# Reading a minibinder's interface with dihydrofolate reductase

Target, a bacterial dihydrofolate reductase: MIISFVVAVAQNGVIGSHNDLPFYIPEDLRHFKKLTEGRTVLMGRNTFNSILKRLGKPLPNRKNVVVTHDLNFHQEGVIVFHSLEEALKQLEKDTDELMIAGGAQIYKQLVDLGQVDRIYMTHVHKKVEGDIMFPELDLSKWKKFDEERHEEFTWTTYDRI

Starting binder, 64 residues: MSEEEFERYKREARAFIRKMGKEYLREGKSLKEIKEDLKELILMIHPELRDEFAGMFEEVVEEQ

Computed backbone of the complex, before any changes:
């Protein structure tokens, strides 16, 4: 199973804020949809709650997986696991590429386990205010596979060496 | 939210529907598929437009 991050990161490492989306980039939302549609998307509870608040439902046309310690969490159309390790074990059985949509704690756990194979990173060409950070990554262990530059952002795919 | 801000969101959404609708049509998507895709993208940006989206989409389609 290939484990892939999908993440937008500001120049100062910010990926989120407690109160709102950190970036207004419609093209990147379309990019996220294209990368994830028809695939399995794993996320933490806070990321899922933000999606639910905005859409009123899980991400359409994707297998939504939520990892949470909350044993009482249930949502129609969502597969729930109570540990990341159990999620990875079960998903490995029938999943070719697992798309990780955050949040910061899920990214950090997978980095710490050394279980990230690919990163679809949107490099936002500005600094933004926020307190939710992408985990530190030794990019010397990663190779740029593909890159598409735009004026305000760059889409870069990194493969693990 | 202010009336001015809400009208700005609607203008942005209509412009996005026009631009992306043309791209989706070139990709061979049906009007139903285009409507569903654009609704998802617009609500991720401006969830306040939930009740306005269908009307705005219809208006843009009629412009064609």
């Amino acid at each position: 199973m290939i484990i892939s991050f999908v993440v937008a990161v500001a120049q100062n490492g910010v990926i989120g804020s407690h109160n709102d989306l950190p970036f207004y980039i419609p093209e990147d939302l379309r990019h996220f949809k294209k990368l994830t549609e028809g695939r399995t998307v794993l996320m933490g509870r806070n990321t899922f709650n933000s999606i639910l608040k905005r859409l009123g439902k899980p991400l359409p046309n994707r297998k939504n997986v939520v990892v949470t310690h909350d044993l009482n969490f249930h949502q129609e159309g969502v597969i729930v696991f109570h540990s990341l390790e159990e999620a990875l074990k079960q998903l490995e059985k029938d999943t070719d590429e697992l798309m990780i949509a955050g949040g910061a704690q899920i990214y950090k756990q997978l980095v710490d386990l050394g279980q990230v194979d690919r990163i679809y990173m949107t490099h936002v060409h500005k600094k933004v205010e926020g307190d939710i950070m992408f985990p530190e990554l030794d990019l010397s262990k990663w190779k740029k596979f593909d890159e598409e530059r735009h004026e305000e952002f760059t889409w870069t795919t990194y493969d693990r060496i | 939210m202010s009336e001015e801000e809400f009208e700005r969101y609607k203008r942005e959404a209509r412009a996005f529907i026009r631009k992306m609708g043309k791209e989706y049509l070139r990709e061979g998507k049906s009007l139903k598929e285009i409507k569903e895709d654009l609704k998802e993208l617009i609500l991720m940006i401006h969830p306040e437009l939930r009740d306005e989206f269908a009307g705005m989409f219809e208006e843009v389609v009629e412009e064609q």

The site is largely helical. It combines nonpolar side chains, including target P26, L29 and L55, with charged ones, including target R30, K33, E37, R54 and R62. The binder has three helices and faces the site mainly with the first two.

All structures and binding effects described here are computed predictions, not measurements. Each candidate makes one or two swaps in the parent, the best binder so far, and is compared with it.

## Helix 2 and the nonpolar surface

Q: Candidate 1 swaps L to D at position 41 and M to L at position 44. Binder L41 rests against target L29, R30 and K33, while M44 touches target R54 and L55. What happens?

A: Predicted binding is greatly reduced, and the parent stays. No reliable pose emerges. Burying a carboxylate beside target L29 is a plausible cost, though either swap could be responsible.

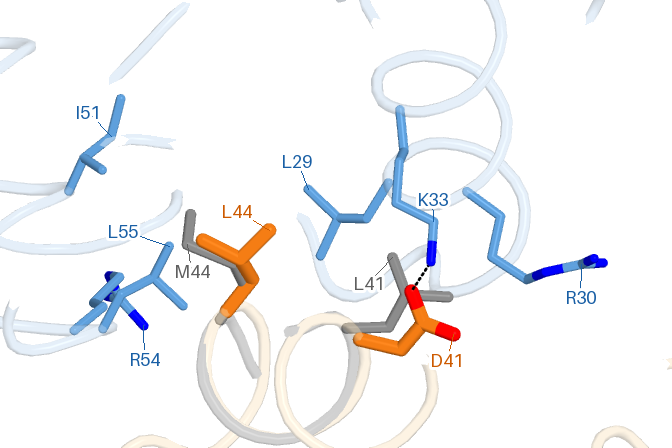
L to D at 41 and M to L at 44 near target L29, R54 and L55, with old side chains gray, new ones orange and target residues blue. Only one of the repeated predictions is pictured each time, with dashes for its possible hydrogen bonds; only those that persist from model to model count as bonds in the text.

Q: Binder I45 lies against target Y24, P26 and L29, and its backbone hydrogen-bonds to target R54. How does candidate 2, I to R at position 45, compare?

A: It is a poorer predicted binder. Of those contacts, R45 keeps only target Y24. A long, charged side chain probably suits this nonpolar patch less well than isoleucine.

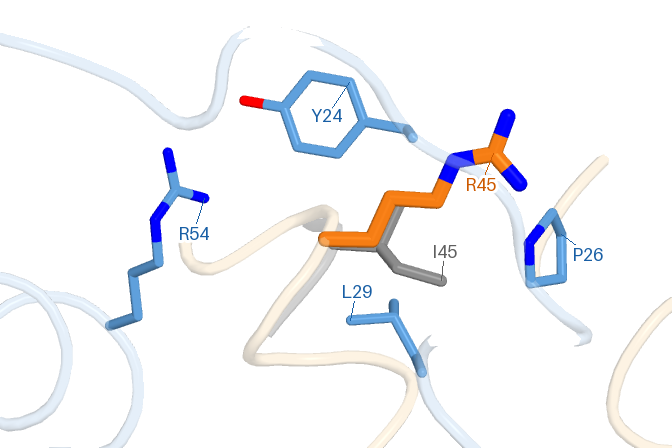
I to R at 45, with target Y24, P26, L29 and R54.

## Helix 1 and the loop after helix 2

Q: Candidate 3 swaps M to L at position 20, where methionine leans on target R30. What is the effect?

A: Predicted binding is essentially unchanged, so the parent stays. L20 still touches target R30. Binder Y9 gains contact with target Y24 and P26, while binder E23 and E27 lose their salt bridges, perhaps an even trade.

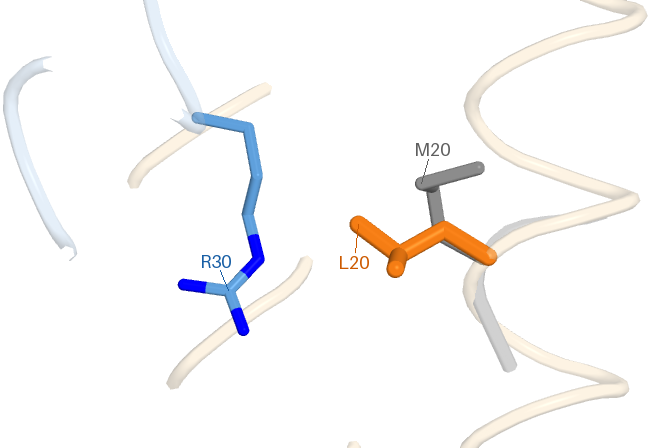
M to L at 20, beside target R30.

Q: Binder E23 forms a salt bridge with target R30, and loop residue P47 touches target R54. How does candidate 4 fare with E to N at position 23 and P to R at position 47?

A: It comes out behind in the prediction. N23 only grazes target R30, and R47 lies against target K53 and R54. Removing an acid and adding a base both seem ill suited to these positive neighbors.

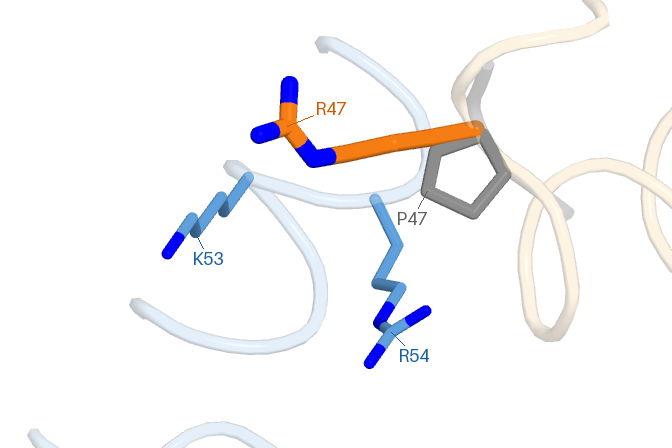
P to R at 47, beside target K53 and R54.

Q: Candidate 5 swaps E to D at position 12 and F to Q at position 16. Binder E12 just brushes target Y24, and F16 sits on target P26. What follows?

A: Predicted affinity is lower. The pose shifts: D12 pairs with target K126 but nears target E152, and Q16 hydrogen-bonds to the backbone of target E27. Binder E40 loses its salt bridge to target K33, so the new polar contacts may come at helix 2's expense.

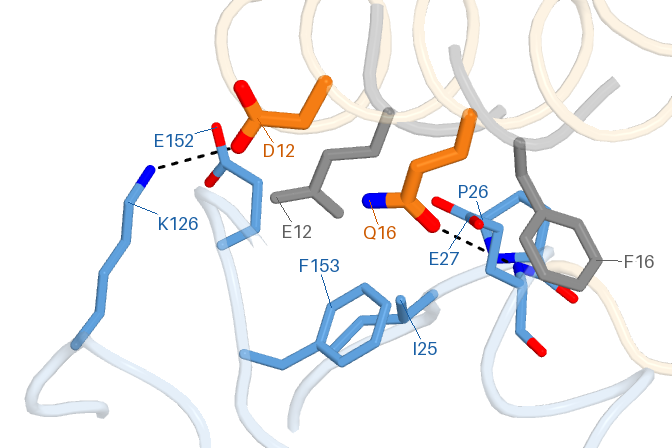
E to D at 12 and F to Q at 16, with the old binder overlaid on the new pose near target P26, E27, K126 and E152.

## Around target K33

Q: Binder D37, on helix 2, forms a salt bridge with target K33 but sits near the like-charged target E37. What does candidate 6, D to M at position 37, do?

A: It falls far behind in the prediction, with no dependable pose. The salt bridge apparently matters more than relief from the nearby acid.

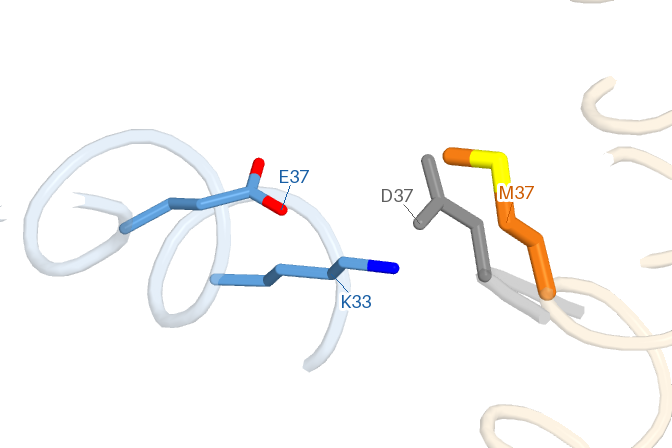
D to M at 37, with target K33 and E37.

Q: Candidate 7 swaps D to E at position 37, lengthening that partner of target K33, and L to D at position 43, where leucine skims target R54 and L55. How does it compare?

A: It is a much poorer predicted binder and cannot be placed with confidence. The longer acid may misalign the salt bridge, and aspartate at 43 may destabilize the helix; their effects are not separated here.

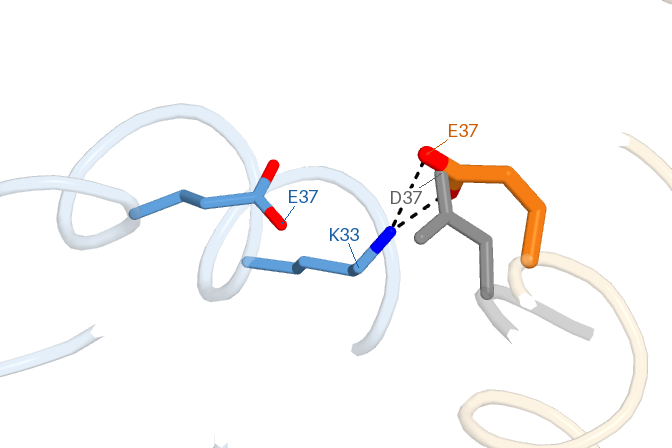
D to E at 37, near target K33 and E37.

Q: Binder E27 pairs with target R30 and K34. Binder E40 pairs with target K33 and R62 and touches target L55 and P60. What of candidate 8, E to L at position 27 and E to H at position 40?

A: Predicted affinity is far lower, and the pose is uncertain. Both swaps remove acids facing basic residues, which probably erodes the charge match.

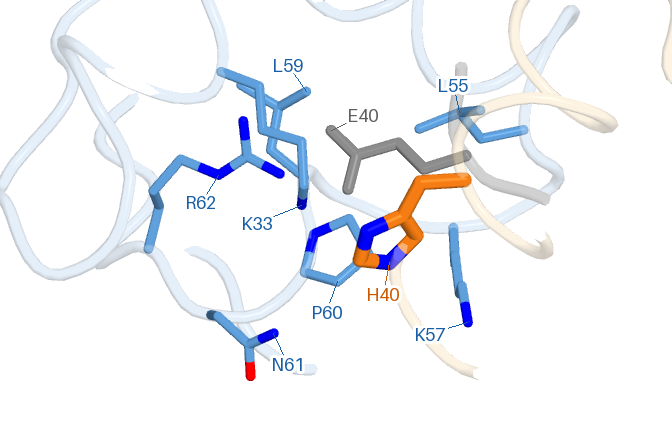
E to H at 40, overlaid on the parent's pose near target K33, L55, P60 and R62.

Q: Candidate 9 swaps L to I at position 41, where leucine meets target L29, R30 and K33. What does moving the side chain's branch do?

A: Predicted binding is improved, and this becomes the parent. I41 keeps target L29 and R30 and reaches target P26 in place of K33. Binder Y24 gains a hydrogen bond to target R30, and binder M44 meets target I51. Branching nearer the backbone seems to fit the nonpolar surface better.

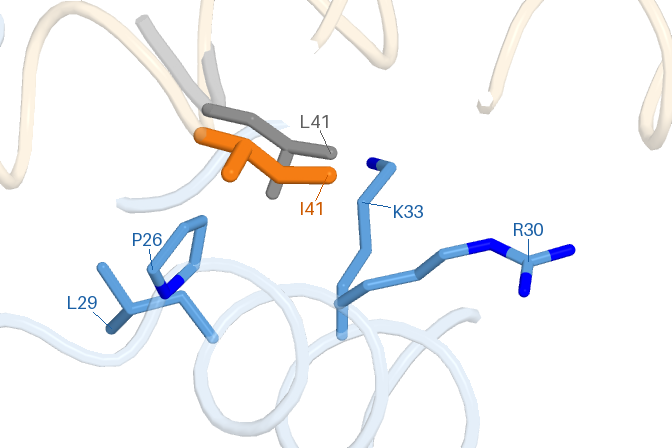
L to I at 41, with target P26, L29, R30 and K33.

Q: With I41 in place, binder D37 still pairs with target K33. How does candidate 10 fare with D to E at position 37 alone?

A: It is inferior by the score. The glutamate touches target K33 without a salt bridge and remains near target E37. This suggests that the acid's length matters as well as its charge.

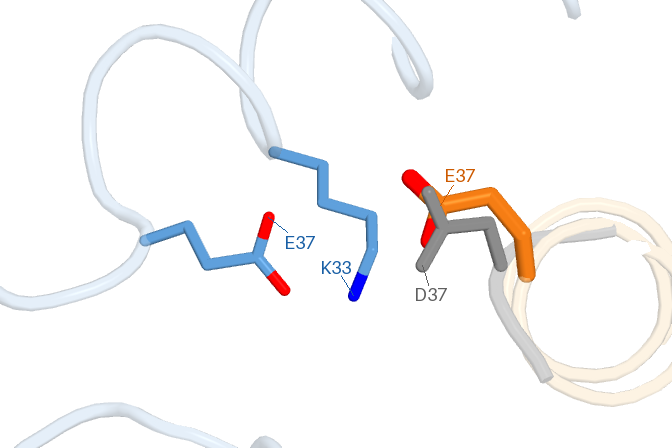
D to E at 37, beside target K33 and E37.

Q: Candidate 11 swaps E to D at position 40, shortening the acid that pairs with target K33 and R62 and lies against target L55 and P60. What results?

A: Predicted binding is reduced. D40 keeps target L55 and pairs with target K57, giving up its former charged partners. Glutamate's extra carbon probably supplies the reach they require.

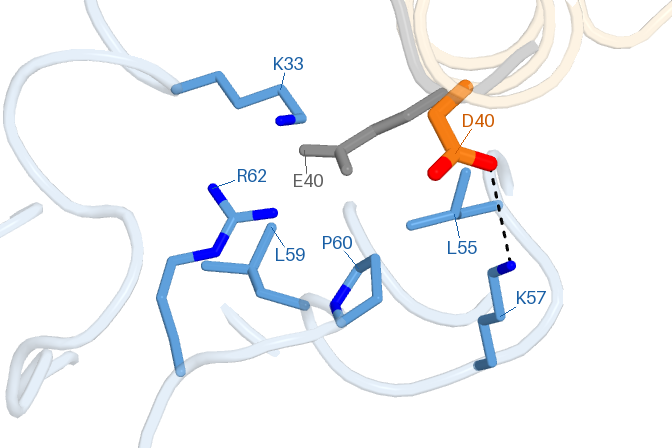
E to D at 40, with target K33, L55, K57 and R62.

## Helix 1 over target P26

Q: Binder F16 touches target P26, and M20 touches target R30. Candidate 12 swaps F to I at position 16 and M to L at position 20. Where does it stand?

A: It comes out far ahead in the prediction and becomes the parent. I16 and L20 both rest on target P26, although binder Y24 loses its hydrogen bond and M44 leaves target I51. The aliphatic pair may fit the proline ring more snugly. L20 alone made little difference in an earlier parent, and I16 is untested alone, so the gain may depend on the combination.

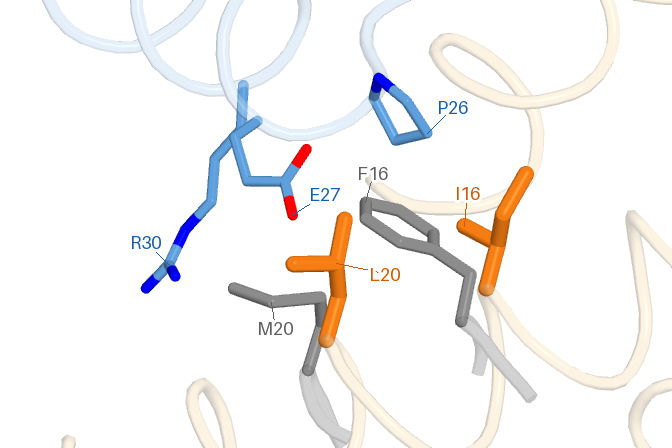
F to I at 16 and M to L at 20, with target P26, E27 and R30.

## Helix 3

Q: Candidate 13 swaps E to K at position 59 and E to R at position 62. Neither glutamate has lasting contact with the target. What changes?

A: Predicted affinity is about the same, and the parent stays. The new bases also make no steady contact, so they are probably too remote to matter.

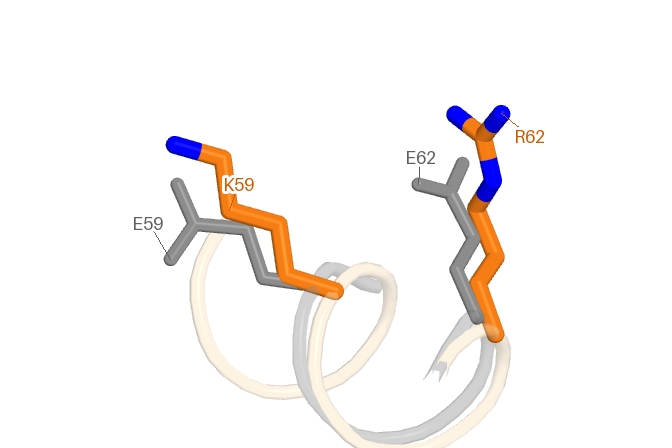
E to K at 59 and E to R at 62, with no target residue close enough to draw.

Q: Binder A54 also has no regular partner on the target. What about candidate 14, A to P at position 54?

A: It is roughly level by the score and is not kept. P54 gains no steady contact. Proline often disrupts helices, but may be tolerated this near the start of one.

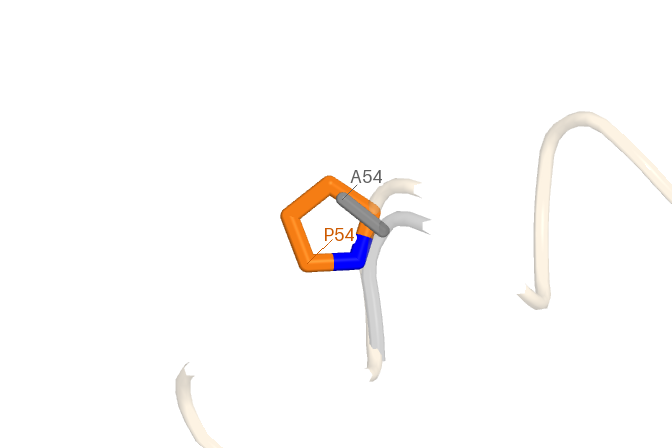
A to P at 54, with no target residue nearby.

## Along helix 2 and its preceding loop

Q: Candidate 15 swaps K to H at position 29, in the loop, and E to K at position 33, on helix 2. Neither original residue steadily touches the target. What happens?

A: It is a better predicted binder, and both swaps carry forward. Binder K33 forms a salt bridge with target E37, H29 brushes target R30, and binder Y24 regains its hydrogen bond to that arginine. The new charge pair is a likely contributor, though neither swap is tested alone.

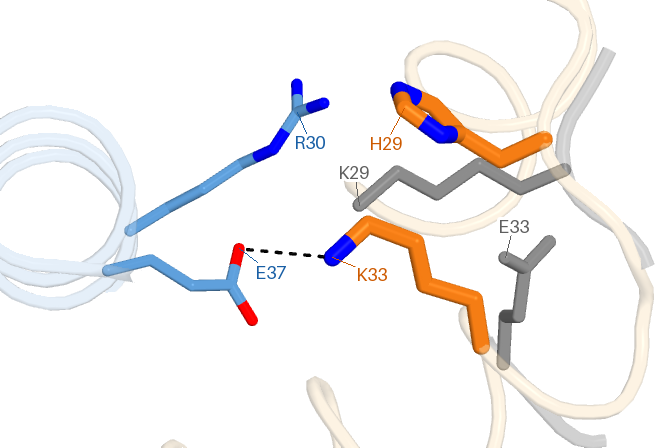
K to H at 29 and E to K at 33, with target R30 and E37.

Q: Binder E40 pairs with target K33 and R62, while I45 covers target Y24, P26 and L29. How does candidate 16 do with E to I at position 40 and I to M at position 45?

A: Predicted affinity is lower. M45 preserves the old contacts, whereas I40 touches target L55 and P60 but cannot form salt bridges. Binder K33 also nears target K33. The missing acid is the likelier cause.

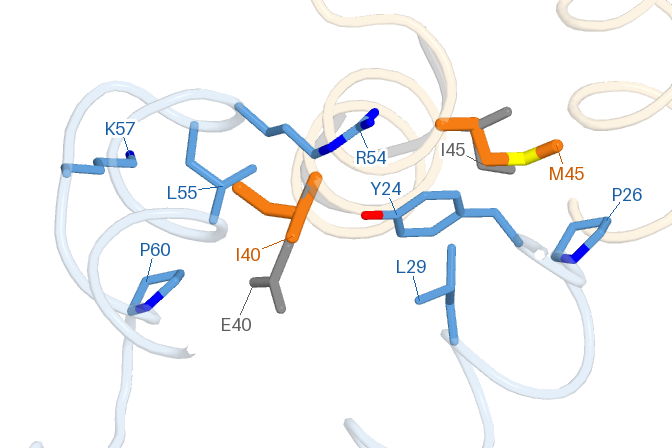
E to I at 40 and I to M at 45, with target Y24, P26, L29, L55 and P60.

Q: Candidate 17 swaps D to Y at position 37 and M to E at position 44. Binder D37 pairs with target K33, and M44 now lies against target L29, R54 and L55. What is the outcome?

A: Predicted binding is sharply reduced, leaving no trustworthy pose. Tyrosine cannot supply the salt bridge, and glutamate brings charge toward the target's leucines; either could explain the loss.

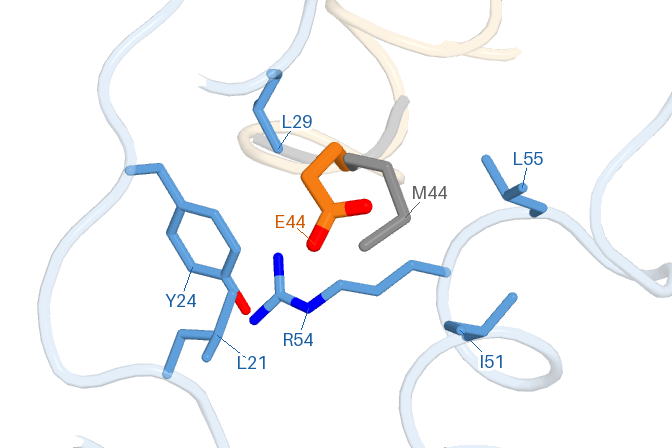
M to E at 44, overlaid on the parent's pose near target L29, I51, R54 and L55.

Q: Binder K33 pairs with target E37, and I41 touches target P26, L29 and R30. What if candidate 18 swaps K to E at position 33 and I to L at position 41?

A: It is far inferior by the score. Binder E33 has no steady partner, L41 misses target P26, and M44 loses target L29. This agrees with isoleucine's earlier advantage, though the lost salt bridge may contribute too.

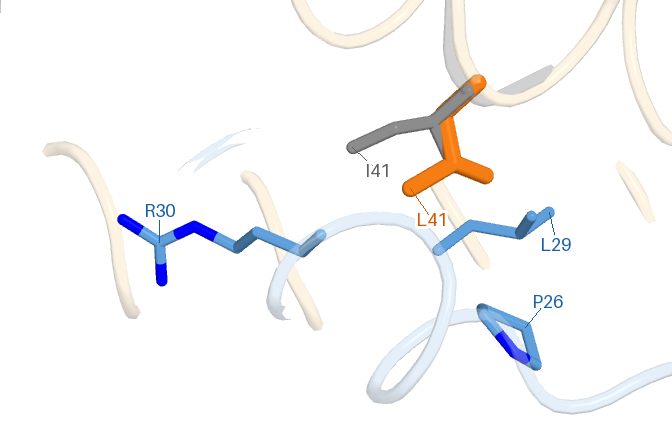
I to L at 41, with target P26, L29 and R30.

Q: Candidate 19 swaps D to R at position 37, where aspartate pairs with target K33 close to target E37. What does reversing this charge do?

A: Predicted affinity is much lower, and no convincing pose is found. Repulsion from target K33 and its basic neighbors probably outweighs any attraction to target E37.

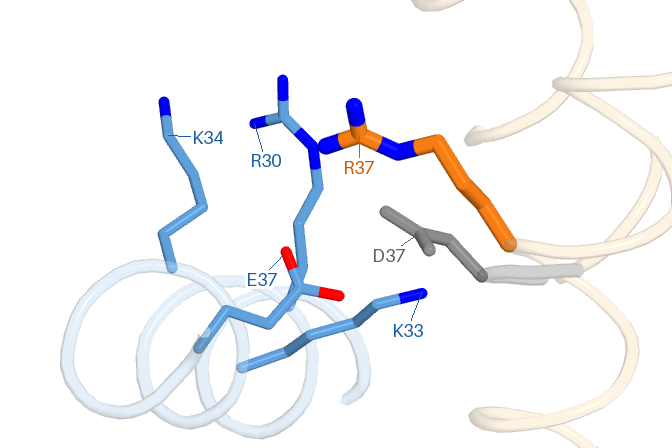
D to R at 37, with target R30, K33, K34 and E37.

## The whole interface

The best design is candidate 15, a far better predicted binder than the start. It carries I16, L20, H29, K33 and I41.

Final sequence: MSEEEFERYKREARAIIRKLGKEYLREGHSLKKIKEDLKEIILMIHPELRDEFAGMFEEVVEEQ

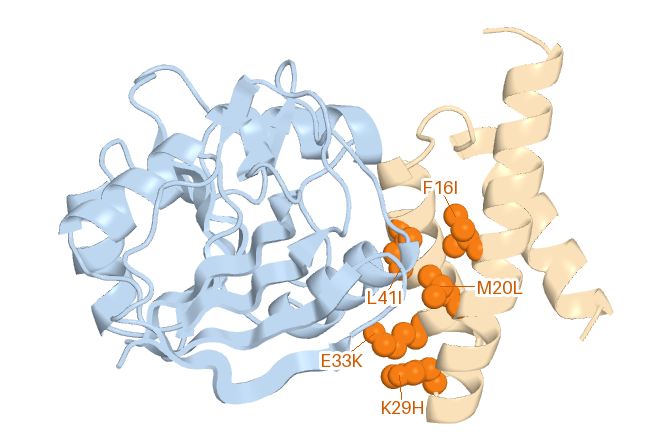
The final complex, with the target pale blue, the binder pale orange and side chains that differ from the start as orange spheres.

The predictions favor an aliphatic center: binder I16, L20, I41 and I45 around target P26, with M44 against target L29 and L55. Isoleucine is preferred to leucine at 41, while I16 and L20 are supported as a pair.

Around that center, they favor matched charges of suitable length: aspartate at 37 for target K33, glutamate at 40 for target K33 and R62, and probably lysine at 33 for target E37. In the final model, binder E23, Y24 and E27 hold target R30, binder K19 pairs with target E27, and binder R50 hydrogen-bonds to the backbone of target R54 and L55.

The predictions argue against removing or resizing the acids at 37 and 40, and against arginine at 45. Acids at 41, 43 and 44 also look unfavorable, although that evidence comes only from paired swaps. Helix 3 positions that do not touch the target offer little predicted gain.